Interviewer: What surface of the target does this antibody cover?

Designer: The target is a DUF433 domain-containing protein from Myxococcia. The antibody's Fv covers an arginine-rich patch, a neighboring acidic loop, and a helix bearing exposed leucines. Every complex here is a model, and every binding outcome a prediction drawn from it.

Interviewer: The target sequence is: MSGLPPVRVMHPHIELKAEDGAPFVRGTRIAVRRLYAWHKGGTSVETLLRRYPTLGPARLFDALAFAYDNLDLVEADLARERSLLAETDPDRPPAPMKQAKLPF

The starting antibody is: VH: QVQLVQSGAEVKKPGSSVKVSCKVSGGTFSSYYTNWVRQAPGQGLEWMGRIDPKDGETNYAQKFQGRVTITADESTSTAYMELSSLRSEDTAVYYCARSYEDHPLRIWGQGTMVTVSS VL: DIQMTQSPSSLSASVGDRVTITCQASQDIVIGLNWYQHKPGKAPNLLISDANRLQTGVPSRFSGSGSGTHFTFTISSLQPEDIATYYCQHNFIDEPVTFGQGTKLEIK

Here is the predicted structure of the unmutated complex.
Amino acid sequence: MSGLPPVRVMHPHIELKAEDGAPFVRGTRIAVRRLYAWHKGGTSVETLLRRYPTLGPARLFDALAFAYDNLDLVEADLARERSLLAETDPDRPPAPMKQAKLPF
Amino acid sequence: QVQLVQSGAEVKKPGSSVKVSCKVSGGTFSSYYTNWVRQAPGQGLEWMGRIDPKDGETNYAQKFQGRVTITADESTSTAYMELSSLRSEDTAVYYCARSYEDHPLRIWGQGTMVTVSS
Amino acid sequence: DIQMTQSPSSLSASVGDRVTITCQASQDIVIGLNWYQHKPGKAPNLLISDANRLQTGVPSRFSGSGSGTHFTFTISSLQPEDIATYYCQHNFIDEPVTFGQGTKLEIK
């Protein structure tokens, strides 16, 4: 399961899961790919802080900066998430989102 | 294709414990959380908790803290939910369902009826 | 915990009617809300994820909308097989999962 690109630039608030190299906010289960996907899809930082109330601005900004420093890693992690979701529902891609701001 | 197959119906006395199993076949076990949801007669769906089988980390609904224990056995691709100190109001159908992190509960087991009576 | 409040608790409608069910979250969940159908004797069935993403194999008469704290589930033309209880639900990593109390739908 080690298909993810290596980290280019490490950030102090980010850690990689040992089993697969996926980047997470240190000490949490909040994946950088999720924050990046929400933000790329147009969700404001203020809304993200409300969605993840224990995160705080320092860790949020560090996660987004990490994503842009390591786009190949974070985009690959997003693609892997889609593959795992397809294993759960293998027949069809999901229906198009009508009002969603998320890229997935 | 992925299936969640649960253990059979149980009849229990008040004060005892029940342990329900949930075996995953046809897919990857360790990449997904196993969630437990119950429905008592005439009631809505009630989430009880979940487990990440990779590190054994659990999250329980407040109502069940101290009574519920969720475990996983990667070697058998099986999750377990144990509910202790049973009361008659614990009579319900218990479902396992899997999720990838905060994604929806897409795949569900068939349900296990647990009846608590004296 | 995030509380999910559904309205109405029960609903009776005729075949062909437009049916609307609402769900309110106690805090902003952006689009992190799912809709399930639950028929007696069966496991719950996911219909809609992420507020409006229709699942594979679900008829197009089902739809969802909303973001933030207010969400709507719609059946555009009610069919006899749609008799069920419908639940909204959020599933966040750092929060306990919460279902709405359910909406029981019956055909007149």

Numbering is sequential along each chain. Antibody residues are marked heavy or light, and unmarked ones are the target's.

The first step pairs heavy Y32D with light D94V. The tyrosine rests on L84 and hydrogen-bonds to its backbone and to E87, while the aspartate grazes R29 and I30. Should I expect binding to change?

Designer: Yes, for the worse, by prediction. No reliable pose emerges, so the new contacts are unknown. Trading a ring for a negative charge near E87 could be costly, but either mutation may be responsible.

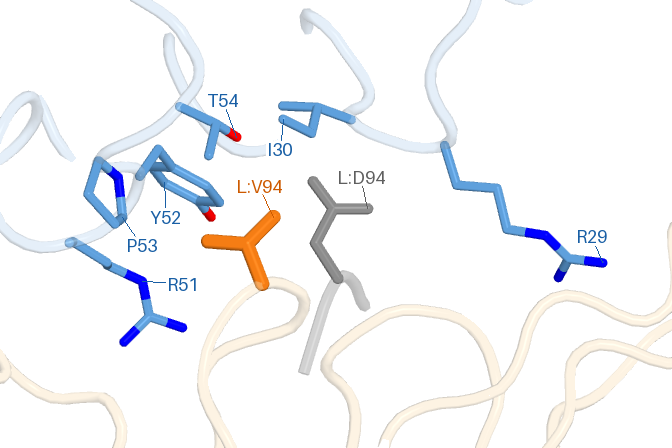
Light D94V near R29 and I30, with the old side chain gray, the new one orange and target residues blue. Throughout, dashed lines are the polar contacts of just the one model drawn; the text follows the consensus of the predictions, so the two can differ.

Interviewer: Heavy D55 forms a salt bridge with R29, and light F92 lies against R51. Do heavy D55G and light F92Y do anything to binding?

Designer: Not really, the prediction is neutral, so the baseline, our best design so far, stands. Glycine loses the bridge, while tyrosine keeps the packing and hydrogen-bonds to the backbone of R51 and Y52. These effects may cancel, or both be small.

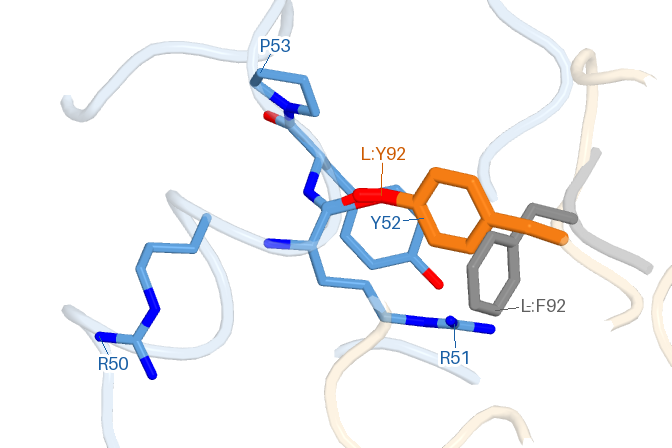
Light F92Y beside R51 and Y52.

Interviewer: Heavy Y33 hydrogen-bonds to R29, and light I93 leans on it. Do heavy Y33M and light I93L make a stronger partner?

Designer: No, an equivalent one in the model, and neither is kept. Methionine only brushes R29, and leucine packs as isoleucine does. That hydrogen bond seems dispensable.

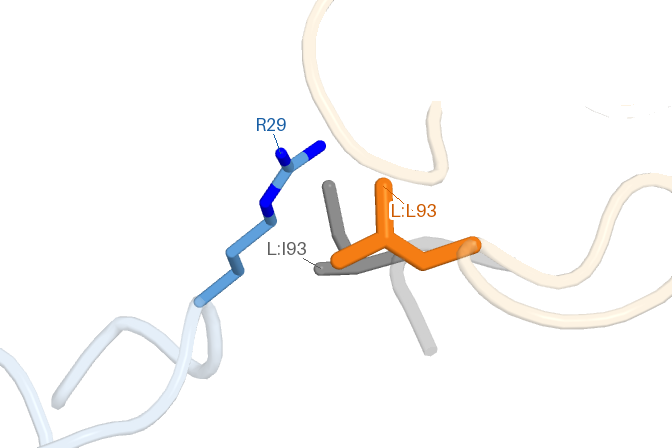
Light I93L beside R29.

Interviewer: Heavy D52 bridges to R29, and heavy R106 sits against D89. With heavy D52N and R106Y, is binding tighter, looser or the same?

Designer: Predicted the same, so the baseline holds. Asparagine lets go of R29, and tyrosine covers T88 and D89. The pose shifts, breaking the heavy K54 and D55 bridges, but light D94 picks up R29, perhaps compensating.

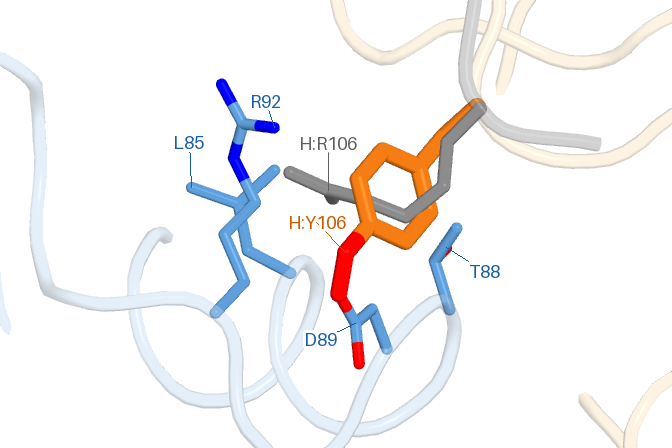
Heavy R106Y near T88 and D89.

Interviewer: Heavy Y32 still holds L84 and E87, and heavy Y33 holds R29. How does a variant with heavy Y32W and Y33D fare?

Designer: It fares better in the prediction and becomes the baseline. Tryptophan packs on L85 and T88, and aspartate bridges to R29 as the pose moves and heavy D55 and E57 release it. A broad ring plausibly suits the helix's nonpolar face, though this step cannot divide the credit.

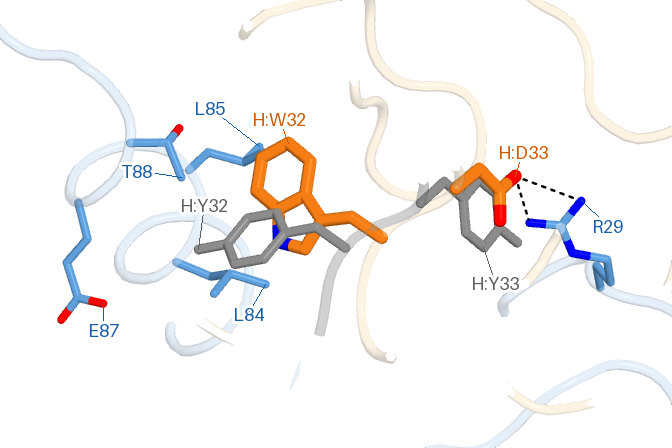
Heavy Y32W and Y33D with R29, L85 and T88.

Interviewer: Heavy H103 nestles against R34, E81 and L85, hydrogen-bonding to E81, and light F92 lies on R51. Would heavy H103E with light F92E leave binding intact?

Designer: No, it is predicted to be far worse, with no trustworthy pose, and both are dropped. A glutamate at heavy 103 could repel E81, and the other removes a ring from R51. Nearby arginines apparently don't make acids welcome everywhere.

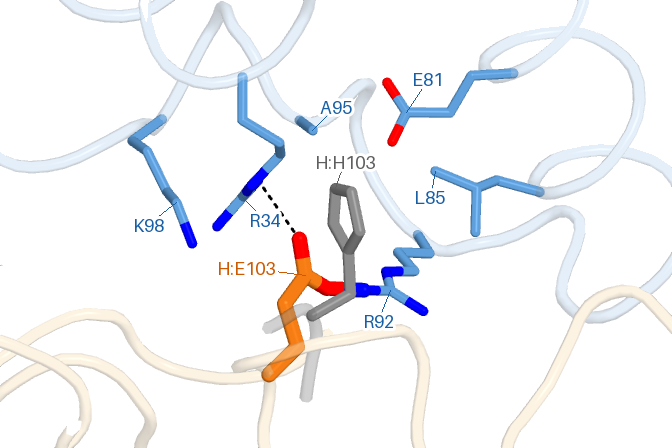
Heavy H103E near R34, E81 and L85.

Interviewer: Heavy R50 sits near the like charge of R29. Heavy D102 bridges R34 and R51 and hydrogen-bonds to Y52. Do heavy R50T and D102N affect binding?

Designer: Yes, they greatly weaken predicted binding and are discarded. The model finds no dependable pose. I suspect the loss of a charge serving two arginines, but heavy R50 might also support the antibody's own loops.

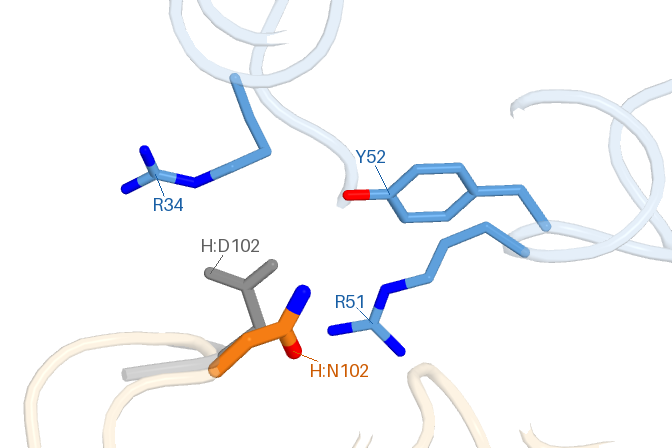
Heavy D102N with R34, R51 and Y52.

Interviewer: Heavy W32 covers L85 and T88. Heavy E101 touches F24 and bridges R33, close to E81. Do heavy W32Y and E101D give a stronger partner?

Designer: No, a weaker one by prediction, so the baseline stays. In a shifted pose, tyrosine touches L84 and T88 but not L85, and aspartate keeps R33 but loses F24. Both side chains are smaller, so reduced packing is a likely cause.

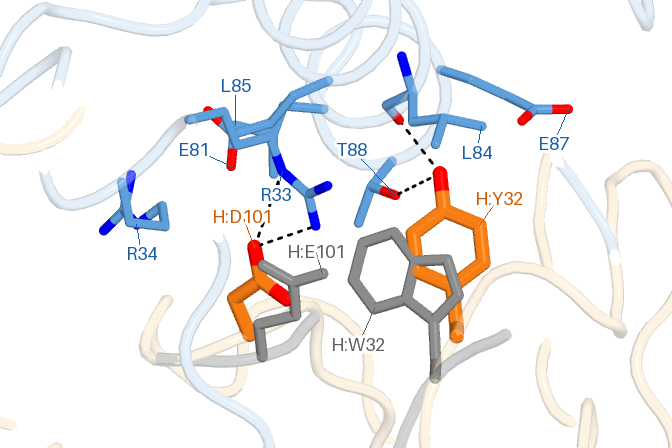
Heavy E101D and W32Y near R33, L84, L85 and T88.

Interviewer: Heavy E57 only skims R29, and light F92 rests on R51. What's the verdict on heavy E57D with light F92L?

Designer: The same modeled binding, and neither carries forward. The aspartate has no lasting contact, and leucine still packs on R51 as the pose adjusts. Nonpolar bulk may be enough at light 92.

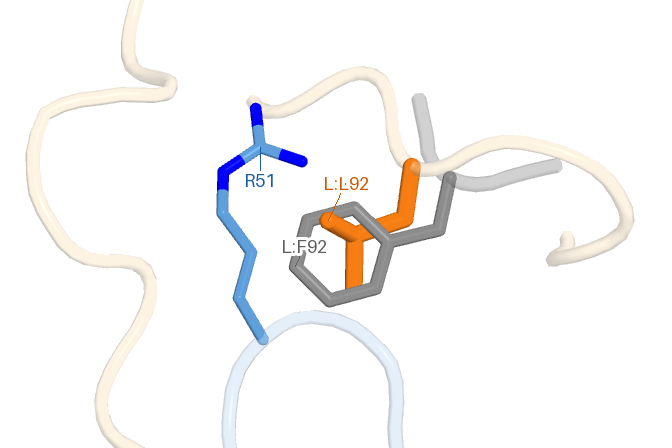
Light F92L against R51.

Interviewer: Heavy Y100 packs against L84. How does heavy Y100L fare?

Designer: Far better, the model predicts, and it is the new baseline. Leucine meets both L84 and L85. The pose shifts, bringing heavy T28 onto L84, heavy V2 onto E87 and heavy Q1 onto P90. This lone mutation earns the credit, probably because a compact, branched side chain lets the helix sit closer.

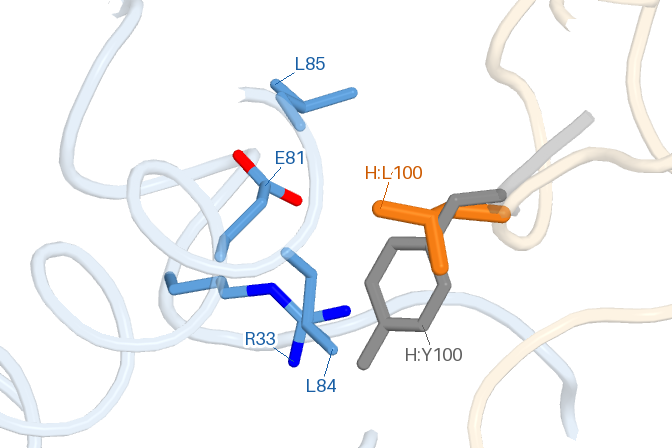
Heavy Y100L with L84 and L85.

Interviewer: Heavy D33 bridges R29, and light F92 now contacts R51 and P53. Should I expect heavy D33F and light F92N to change binding?

Designer: Yes, the prediction is much worse, so both are set aside. Phenylalanine lies on R29, and asparagine exchanges its position's packing for a hydrogen bond to R51. Heavy E101 loses F24 and R33. Salt bridges form elsewhere, yet apparently cannot make up for what is lost.

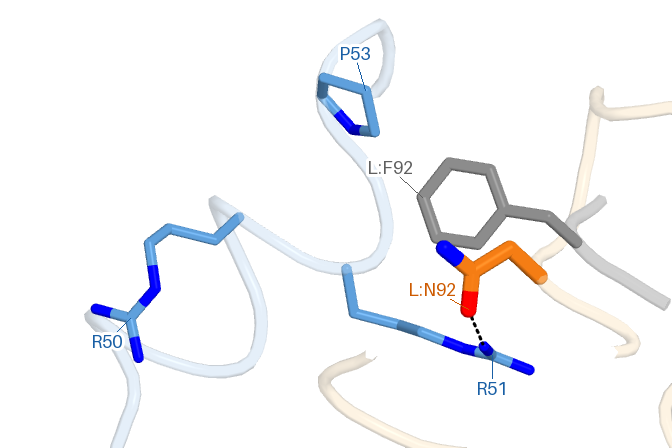
Light F92N near R51 and P53.

Interviewer: Heavy D33 retains its R29 bridge, and light I31 has no stable contact. Do heavy D33G and light I31F do anything?

Designer: Yes, they strengthen predicted binding, and both join the baseline. Phenylalanine reaches W38, T47, R51 and F104. Glycine makes no steady contact, but heavy D52 takes over R29, and heavy K54 gains K17 and D20. Filling an unused surface probably helps, though the pair is not separated.

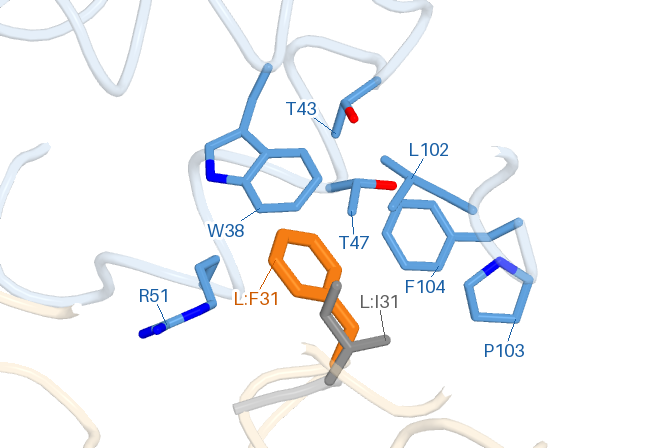
Light I31F among W38, T47, R51 and F104.

Interviewer: Heavy G27 just grazes E87, and light F31 has those new contacts. Do heavy G27E and light F31W make a stronger partner?

Designer: No, a weaker one in the model, so neither stays. Tryptophan gains T43 but loses F104. Glutamate hardly reaches E87, and heavy T28 loses its backbone hydrogen bond there. The ring may be too large, or replacing glycine may disturb the heavy loop.

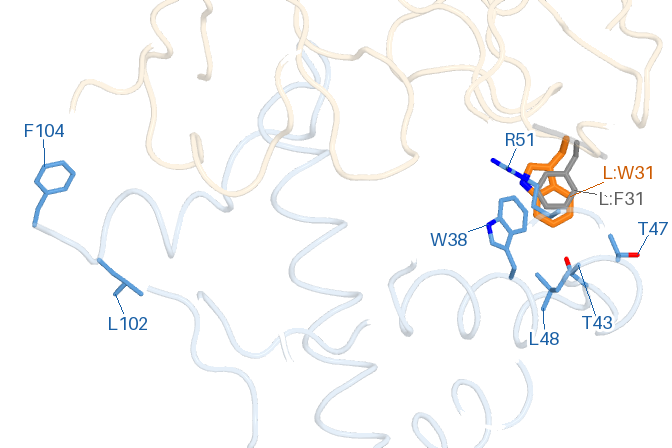
Light F31W near W38, T43, T47 and R51.

Interviewer: Heavy K54 packs on K17 and F24 and bridges D20, while light G32 scarcely meets R51. Tighter, looser or the same with heavy K54R and light G32D?

Designer: Tighter, as predicted, making this the baseline. Arginine keeps the packing and bridges both E19 and D20, despite R33 nearby. Aspartate bridges R51. Heavy E101 also leaves R33 and the like-charged E81. Better charge matching on both chains is a reasonable explanation.

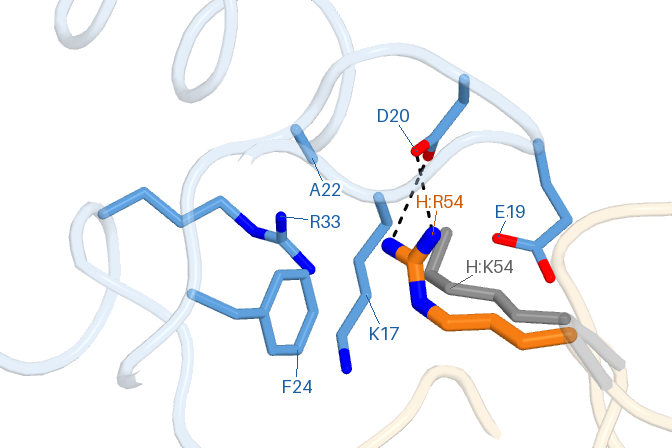
Heavy K54R with K17, E19, D20 and F24.

Interviewer: Heavy R54 spans that acidic pair, and light F92 rests on R51 and P53. How do heavy R54V and light F92H fare?

Designer: Worse in the prediction, and the baseline stands. Valine only packs on E19, and histidine makes glancing contact with R50 and R51. Lost salt bridges and lost packing could both contribute.

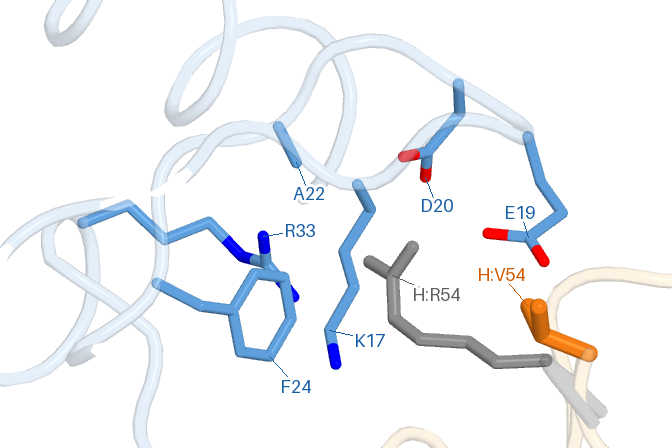
Heavy R54V near E19, D20 and F24.

Interviewer: Heavy W32 now covers L84, L85 and T88. Would heavy W32N leave binding intact?

Designer: No, predicted binding is far worse, and tryptophan stays. Asparagine holds no steady contact, the pose moves, and heavy R54 and E101 lose packing too. As a single mutation, it suggests that the large ring anchors the helix, consistent with the earlier tyrosine and aspartate variants.

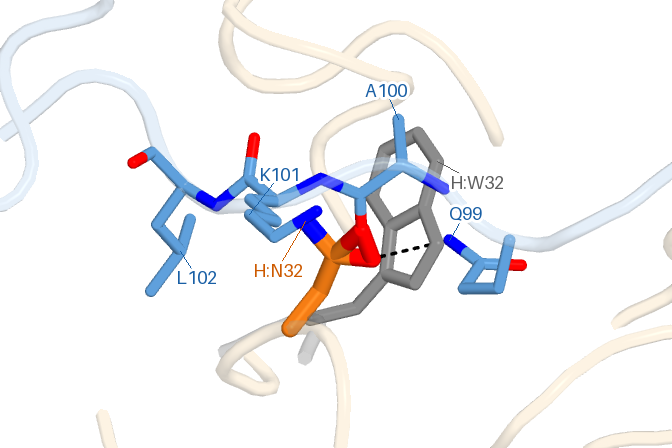
Heavy W32N, with the old binder laid onto the new pose and Q99, A100, K101 and L102 drawn.

Interviewer: Which design is best overall?

Designer: The one carrying heavy Y32W, Y33G, K54R and Y100L with light I31F and G32D. It is predicted to bind far better than the start, with a confidently modeled interface.

Its sequence is: VH: QVQLVQSGAEVKKPGSSVKVSCKVSGGTFSSWGTNWVRQAPGQGLEWMGRIDPRDGETNYAQKFQGRVTITADESTSTAYMELSSLRSEDTAVYYCARSLEDHPLRIWGQGTMVTVSS VL: DIQMTQSPSSLSASVGDRVTITCQASQDIVFDLNWYQHKPGKAPNLLISDANRLQTGVPSRFSGSGSGTHFTFTISSLQPEDIATYYCQHNFIDEPVTFGQGTKLEIK

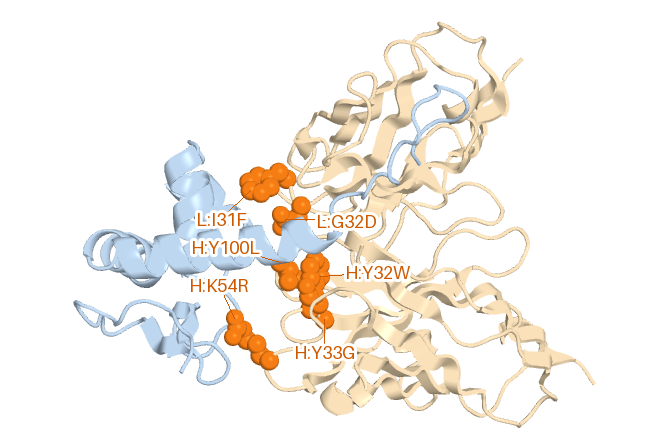
The final complex, with the target pale blue, the binder pale orange and side chains that differ from the start as orange spheres.

Interviewer: What does this target want from a binder?

Designer: Most clearly, the predictions favor nonpolar packing on L84, L85 and T88, with tryptophan at heavy 32 and a compact leucine at heavy 100.

The other preferences come from paired mutations and are less certain. They include arginine at heavy 54 for E19 and D20, aspartates at heavy 102 for R34 and R51 and at light 32 for R51, and histidine at heavy 103 beside E81. Phenylalanine suits light 31 against W38, and light 92 favors a ring like phenylalanine or tyrosine, or a leucine, against R51. Individual bonds to R29 seem replaceable.

The models argue against small polar residues at heavy 32, an acid at heavy 103, neutralizing heavy 102, shortening heavy 54, and giving up the packing at light 92.